Researcher: What surface does the binder cover? The target is a bacterial HTH merR-type domain-containing protein, and the binder is a nanobody.

Target sequence: MAHPASNRGSSHGPQPSFGDLDKPLYTISVAAEILETHPRTLMLYEDAGLIEPFRTSTNRRRYSQRDISKVQVIQHLTREKGVTLAGVRHILSLFETMKRHRVEPPADLREVFDRYSQII

Starting nanobody: QVQLQESGGGLVQAGGSLRLSCAASGSTSGIKAMGWYRQAPGKEREFVATILNTGSILYADSVKGRFTISRDNAKNTVYLQMNSLKPEDTAVYYCAVLGAESGPVKLFETYWGQGTQVTVSS

Co-folded model of the target and the binder:
Amino acid sequence: MAHPASNRGSSHGPQPSFGDLDKPLYTISVAAEILETHPRTLMLYEDAGLIEPFRTSTNRRRYSQRDISKVQVIQHLTREKGVTLAGVRHILSLFETMKRHRVEPPADLREVFDRYSQII
Amino acid sequence: QVQLQESGGGLVQAGGSLRLSCAASGSTSGIKAMGWYRQAPGKEREFVATILNTGSILYADSVKGRFTISRDNAKNTVYLQMNSLKPEDTAVYYCAVLGAESGPVKLFETYWGQGTQVTVSS
Repeated sequence: MAHPASNRGSSHGPQPSFGDLDKPLYTISVAAEILETHPRTLMLYEDAGLIEPFRTSTNRRRYSQRDISKVQVIQHLTREKGVTLAGVRHILSLFETMKRHRVEPPADLREVFDRYSQII
Repeated sequence: QVQLQESGGGLVQAGGSLRLSCAASGSTSGIKAMGWYRQAPGKEREFVATILNTGSILYADSVKGRFTISRDNAKNTVYLQMNSLKPEDTAVYYCAVLGAESGPVKLFETYWGQGTQVTVSS
């Protein structure tokens, strides 16, 4: 017996109950491979407070889709916008504040702001 | 956009085997990973296996040694060979593809198939 979902969803076929972006899926090596980076870089992002992957009972990291998307935003800011890692933390904090107060970002950051807003 | 066509589900006795297939079409050049998830009645969807475009493979602990994921790169098709099936493997199996959308900020997105029923009778 199923009940209609109360949330607005895609009109495509059945949306998995697994639509939760926070389900921990990927090991650090798989996540690094998907993101075309090194596990050490993902650990640096964690140490900088930019991502917080799930930890299993044996203390192994598991990355969710949301974690992957956050890293892609970080990569865009560092690689395309030349932002230092410390600067990324400040920019993301500003994005969160802008979202809360419904303030538009500078035009050159609009697309990355829009994408980040979808995952927070 | 990526479209997924699954096949291969069905009814099988415990100890038996099934082979699932999932063919991807559409914007397939950005695919990074193809894999399988399953959802049993009354349970959350769970990860089963994934294979990356590089050939790296990850399995859920519950299926290691019994299930084998493989990929035909020329056809953008992923397979799941399921051996030594148990009643607890009964679920709807979903193909999942991780791919990039075009544009300046290329976030990955997961594309899902419609699912195929696997029923393992005791």

Modeller: It covers a mostly helical surface, with some strand and loop alongside, mixing nonpolar and charged side chains. All structures and binding outcomes here are computed, not measured. Numbering is sequential along each chain, without an antibody scheme. Each step is compared with the working design, the best so far.

Researcher: The first step changes CDR3: L to S at position 107 and F to E at 108. L107 touches target S69, Q72 and R115. F108 touches target I34, I68 and Q72, and its backbone hydrogen-bonds to Q65 and Q72. Should I worry?

Modeller: Yes, predicted binding is far worse, with no reliable pose. Losing two large hydrophobic side chains probably leaves this patch uncovered, though their effects can't be separated.

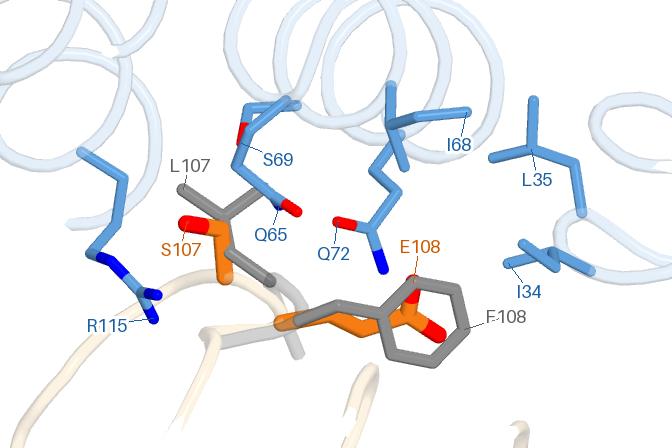
Binder L107S and F108E, overlaid on the earlier pose near target I34, Q72 and R115, with old side chains gray, new ones orange and target residues blue. Only one of the repeated predictions is pictured each time, with dashes for its possible hydrogen bonds; only those that persist from model to model count as bonds in the text.

Researcher: CDR1's K32 forms a salt bridge with target E36. Would K to N at position 32 bind more weakly or more strongly?

Modeller: Much more weakly, by prediction, and the binder's placement becomes uncertain. Asparagine is shorter and neutral, so the lost charge pair is the likely cause.

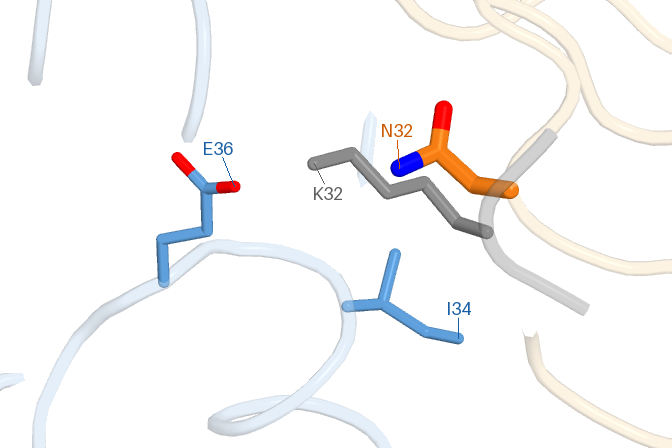
Binder K32N beside target I34 and E36.

Researcher: CDR2's S56 hydrogen-bonds to target E33. Say whether S to N at position 56 raises binding.

Modeller: It doesn't; it lowers predicted binding, and no dependable pose emerges. Asparagine can donate hydrogen bonds too, but may not fit where the small hydroxyl does.

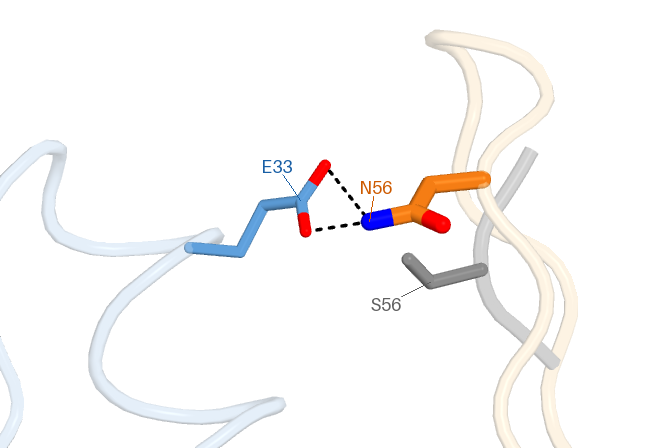
Binder S56N beside target E33.

Researcher: CDR3's L98 rests against target I34. Is L to V at position 98 a concern?

Modeller: Yes, binding is predicted to worsen, and the pose is unsettled. Valine is still hydrophobic, but probably too short to reach I34.

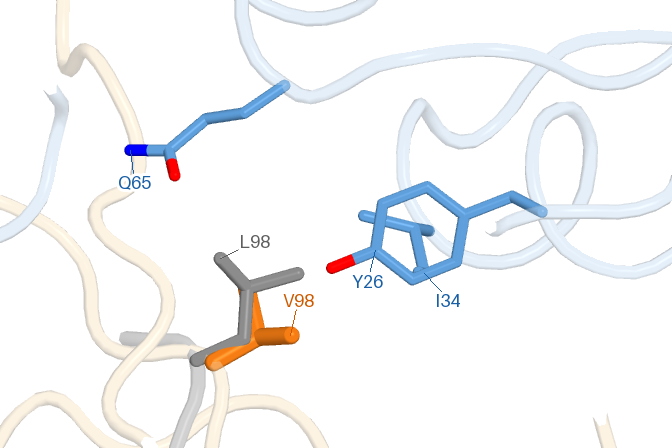
Binder L98V near target Y26, I34 and Q65.

Researcher: CDR2's L52 lies against target V30 and E33. Weaker or stronger with L to Q at position 52?

Modeller: Far weaker, the prediction says, with no trustworthy placement. A polar amide presumably makes a poor partner for V30.

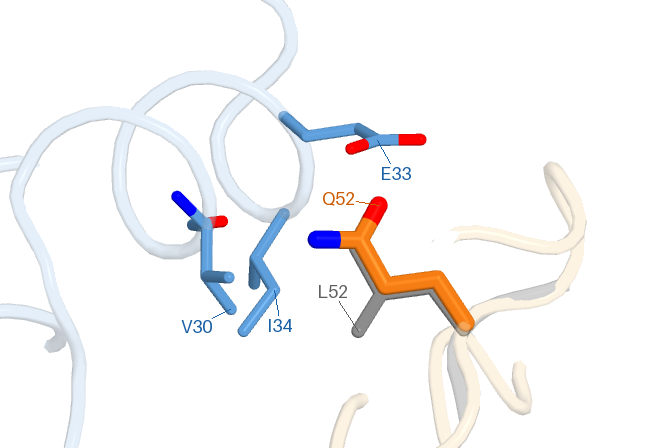
Binder L52Q, overlaid on the earlier pose near target V30, E33 and I34.

Researcher: Does L to Y at position 52, the same leucine facing V30 and E33, raise binding?

Modeller: No, computed binding falls sharply, again without a clear pose. Tyrosine may be too bulky. Together, the two replacements suggest a site suited to a medium-sized aliphatic side chain.

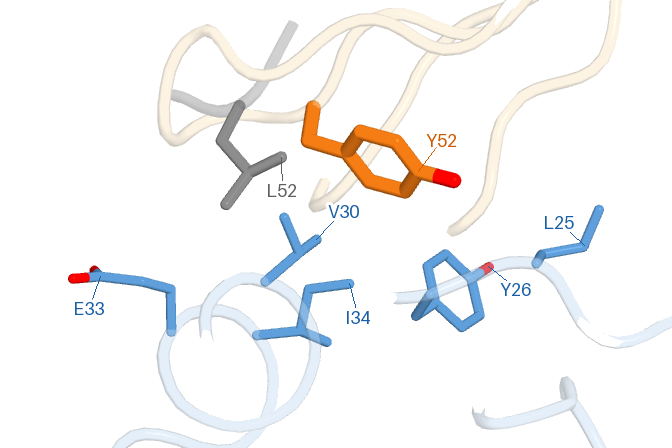
Binder L52Y near target Y26, V30, E33 and I34.

Researcher: CDR2's T54 touches target E33 and hydrogen-bonds to it. Could T to V at position 54 do harm?

Modeller: Yes, predicted binding drops and the pose is in doubt. Valine has nearly the same shape but no hydroxyl, which points to the hydrogen bond.

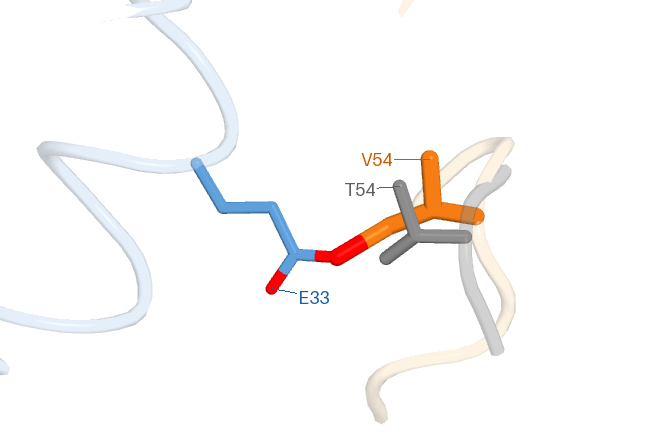
Binder T54V beside target E33.

Researcher: And T to N at position 54, facing that same E33: weaker or stronger?

Modeller: Weaker is the prediction, with no firm placement. Polarity alone seems insufficient; E33 probably needs a donor positioned like threonine's hydroxyl.

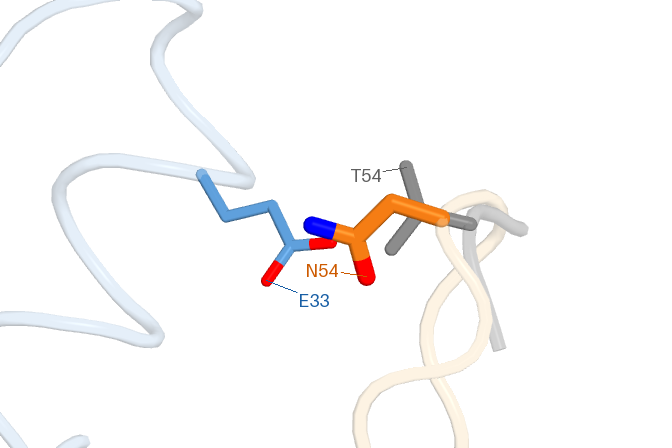
Binder T54N, overlaid on the earlier pose beside target E33.

Researcher: CDR3's T110 hydrogen-bonds to target Q65. Say whether T to L at position 110 helps.

Modeller: It does; predicted binding improves, and this becomes the working design. L110 has no steady target contact, but the pose shifts. Binder E101 gains a salt bridge with target R115, while F108 loses its backbone bond to Q65. The benefit is probably indirect.

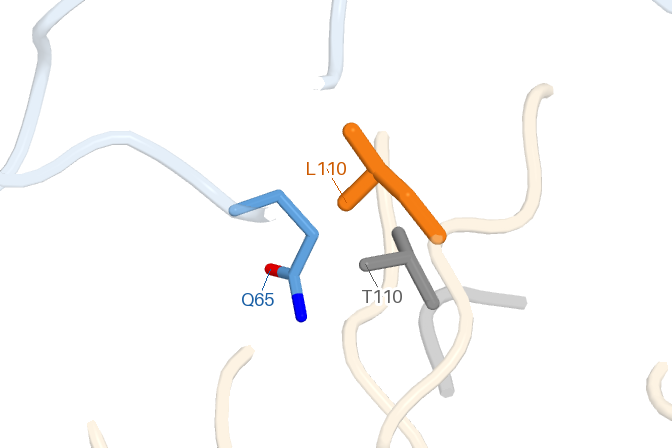
Binder T110L near target Q65.

Researcher: Next come G to P at position 99 and L to V at 107, both in CDR3. G99 has no steady contact, while L107 now touches target Q72, V73 and R115. Should I be uneasy?

Modeller: Yes, binding is expected to worsen. The pose moves, P99 makes no lasting contact, and V107 keeps only R115. Shorter reach could be responsible, but so could proline's constraint on the loop.

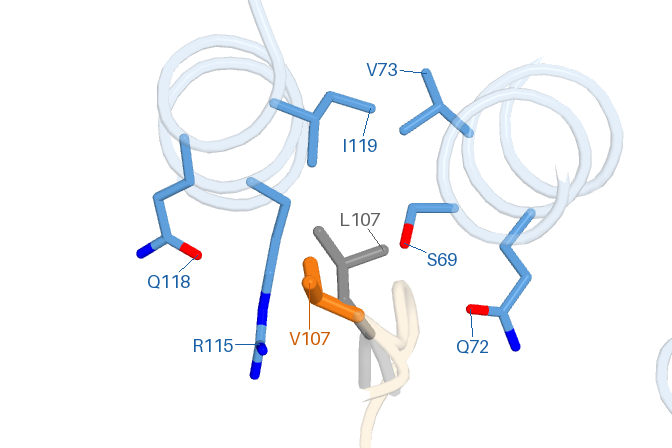
Binder L107V near target Q72, V73 and R115.

Researcher: CDR2's L58 touches target Y26 and V30. Which way does L to I at position 58 go?

Modeller: Toward weaker predicted binding. I58 keeps V30 but loses Y26, so branching nearer the backbone seems to spoil the fit.

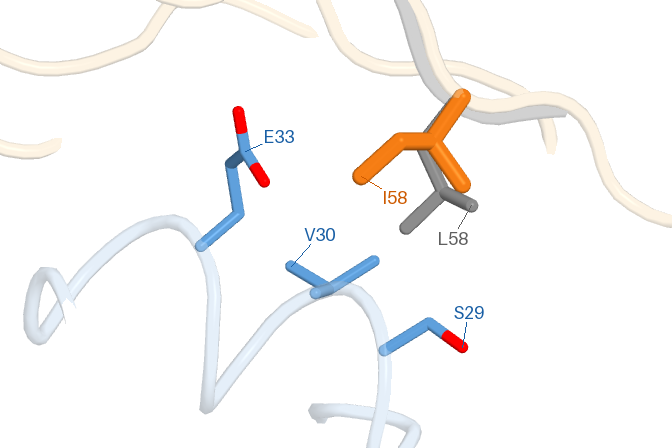
Binder L58I near target S29, V30 and E33, with the old binder overlaid on the new pose.

Researcher: CDR3's E109 has no steady target contact. Does E to F at position 109 raise binding?

Modeller: No, it lowers it in the prediction. F109 only grazes target Q65 and Q118, and the pose shifts. Binder F108 regains its backbone bond to Q65 and W112 meets target L25, but binder F47 loses L25 and L52 loses V30. Those losses may outweigh the gains.

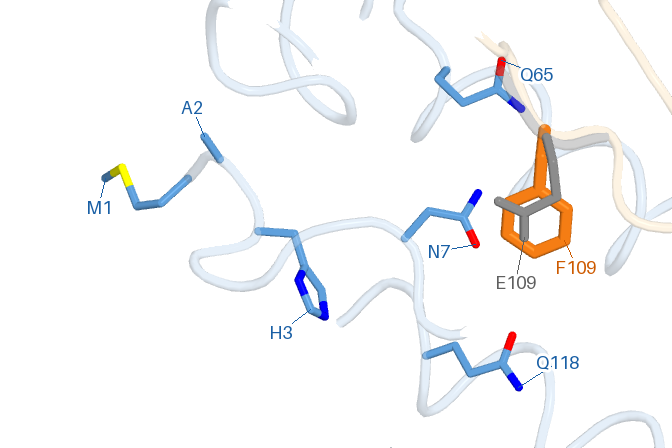
Binder E109F near target Q65, Q118 and the N-terminal residues.

Researcher: CDR3's P104 sits against target E111. Is P to V at position 104 a risk?

Modeller: No, it seems to leave predicted binding alone, so the working design keeps proline. V104 still touches E111, and both it and binder V105 gain backbone hydrogen bonds to that residue, with no apparent net benefit.

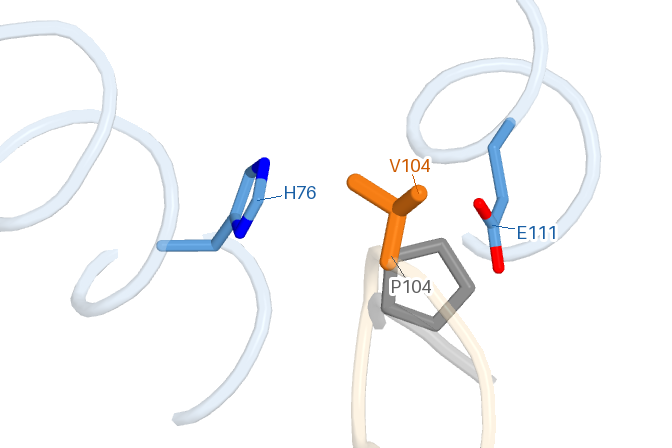
Binder P104V near target H76 and E111.

Researcher: Back to E109, with no steady partner. Weaker or stronger with E to K at position 109?

Modeller: Stronger, by prediction, and the working design takes it. The pose shifts, but K109 has no steady partner either, so contacts don't explain the gain. Positive charge might help; since phenylalanine fared worse, simply removing the acid seems insufficient.

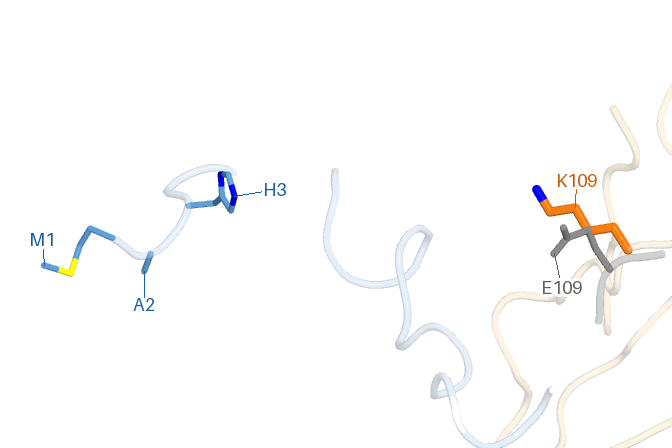
Binder E109K near target M1, A2 and H3.

Researcher: Now A to L at position 100 with E to Q at 101, in CDR3. A100 has no steady contact, and E101 has its salt bridge to target R115. Say whether the pair raises binding.

Modeller: It does in the prediction, and both are carried forward. L100 brushes target Q72, and Q101 lies against R115 without the charge pair. Binder S102 gains a backbone bond to R115, and K32 reaches target I34. Binder L58 loses target L25, and K106 loses its backbone bond to Q72. The loop may settle better, but neither replacement can be credited alone.

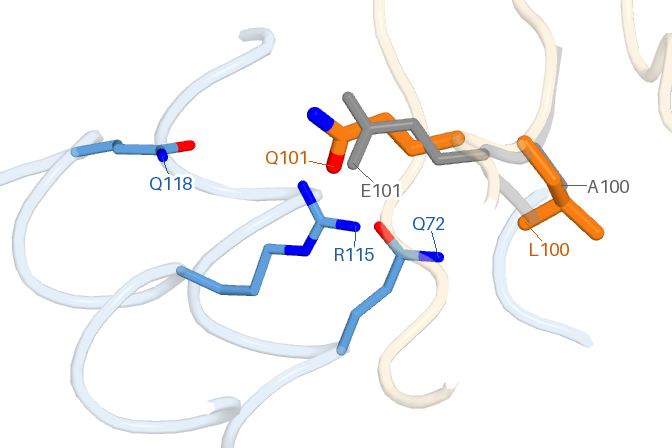
Binder A100L and E101Q near target Q72, R115 and Q118, with the old binder overlaid on the new pose.

Researcher: Binder F108 now touches target I34 and Q72, with backbone bonds to Q65 and Q72. Should F to L at position 108 worry me?

Modeller: Yes, predicted binding is much worse. L108 keeps both bonds and touches I68 and Q72, but misses I34. Binder K32 also loses I34 and L58 loses target Y26, though Y37 gains target L25. The aromatic ring seems to fill space that leucine cannot.

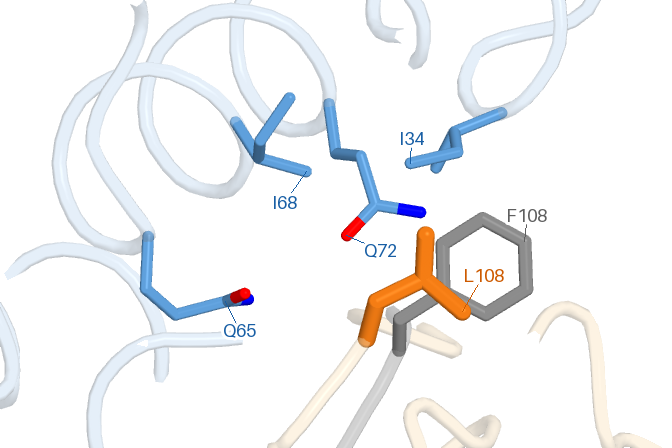
Binder F108L among target I34, Q65, I68 and Q72.

Researcher: Binder L100 only skims target Q72. Would L to I at position 100 be weaker or stronger?

Modeller: Far weaker, as modelled. I100 has no steady contact. Binder K32, Q101 and L107 lose target I34, R115 and V73 respectively, although binder Y37, K106 and F108 gain contacts with L25, Q72 and I68. Isoleucine's branching may reshape the loop, which would explain why such a lightly touching position matters.

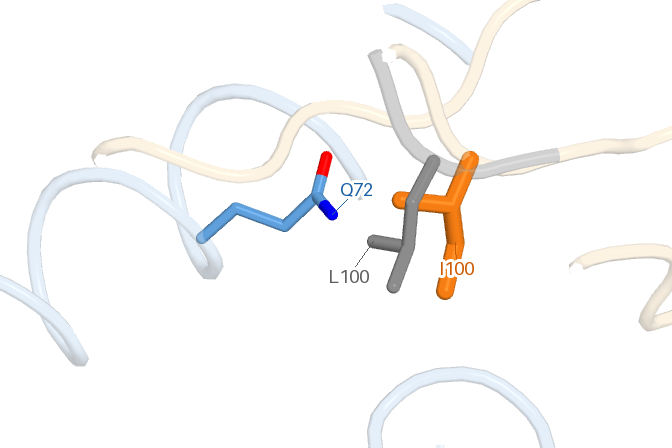
Binder L100I near target Q72.

Researcher: Take L to G at position 107 with F to K at 108. Binder L107 covers target Q72, V73 and R115; F108 covers I34 and Q72 and bonds to Q65 and Q72 through its backbone. Does this raise binding?

Modeller: No, predicted binding falls steeply, leaving no credible pose. Glycine removes a side chain and lysine brings charge to a partly nonpolar patch; either or both could be responsible.

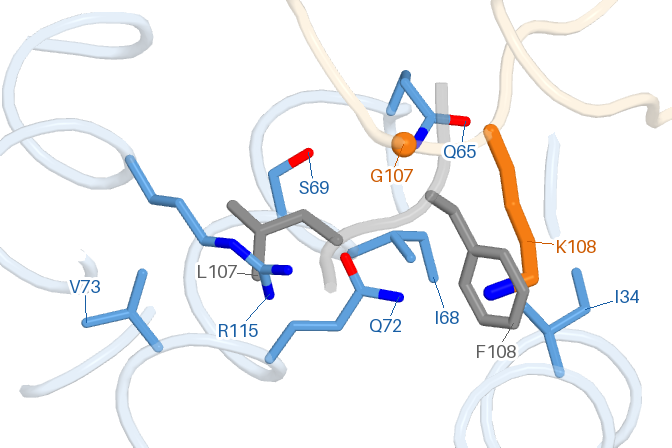
Binder L107G and F108K near target I34, Q72, V73 and R115.

Researcher: Which design comes out best overall?

Modeller: The one with L100, Q101, K109 and L110. It is predicted to bind far better than the start, with a confidently modelled interface.

Final nanobody: QVQLQESGGGLVQAGGSLRLSCAASGSTSGIKAMGWYRQAPGKEREFVATILNTGSILYADSVKGRFTISRDNAKNTVYLQMNSLKPEDTAVYYCAVLGLQSGPVKLFKLYWGQGTQVTVSS

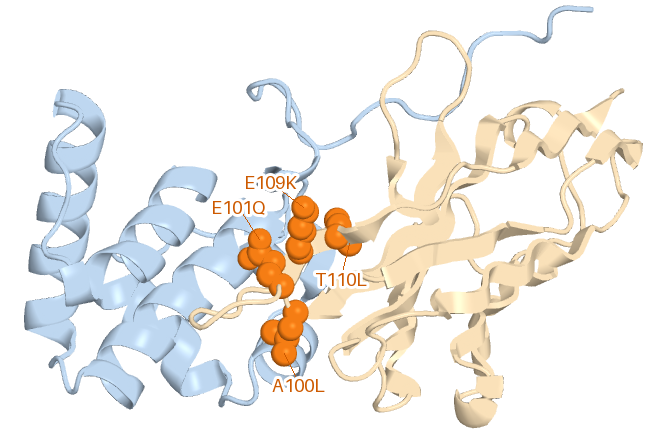
The final complex, with the target pale blue, the binder pale orange and side chains that differ from the start as orange spheres.

Researcher: So what does this target want from a binder?

Modeller: The predictions favor closely fitted hydrophobic side chains over target Y26, V30 and I34: leucines at binder positions 52, 58 and 98, and phenylalanine at 108. They favor lysine at 32 for target E36, and the small hydroxyls of T54 and S56 for target E33.

On the neighboring helices, binder L107 covers Q72, V73 and R115, though it is only ever replaced alongside another residue. Binder V105 touches H76, E111, V112 and R115 but is untested, and position 104 accepts proline or valine.

The predicted gains come from CDR3 positions with little direct contact or a replaceable one: L110, K109, and L100 with Q101. Avoid polar or bulky residues at 52, amides at 32, 54 and 56, phenylalanine at 109, and stripping the hydrophobic pair at 107 and 108. Even conservative replacements call for care, since valine at 54 or 98, isoleucine at 58 or 100, and leucine at 108 all lower predicted binding.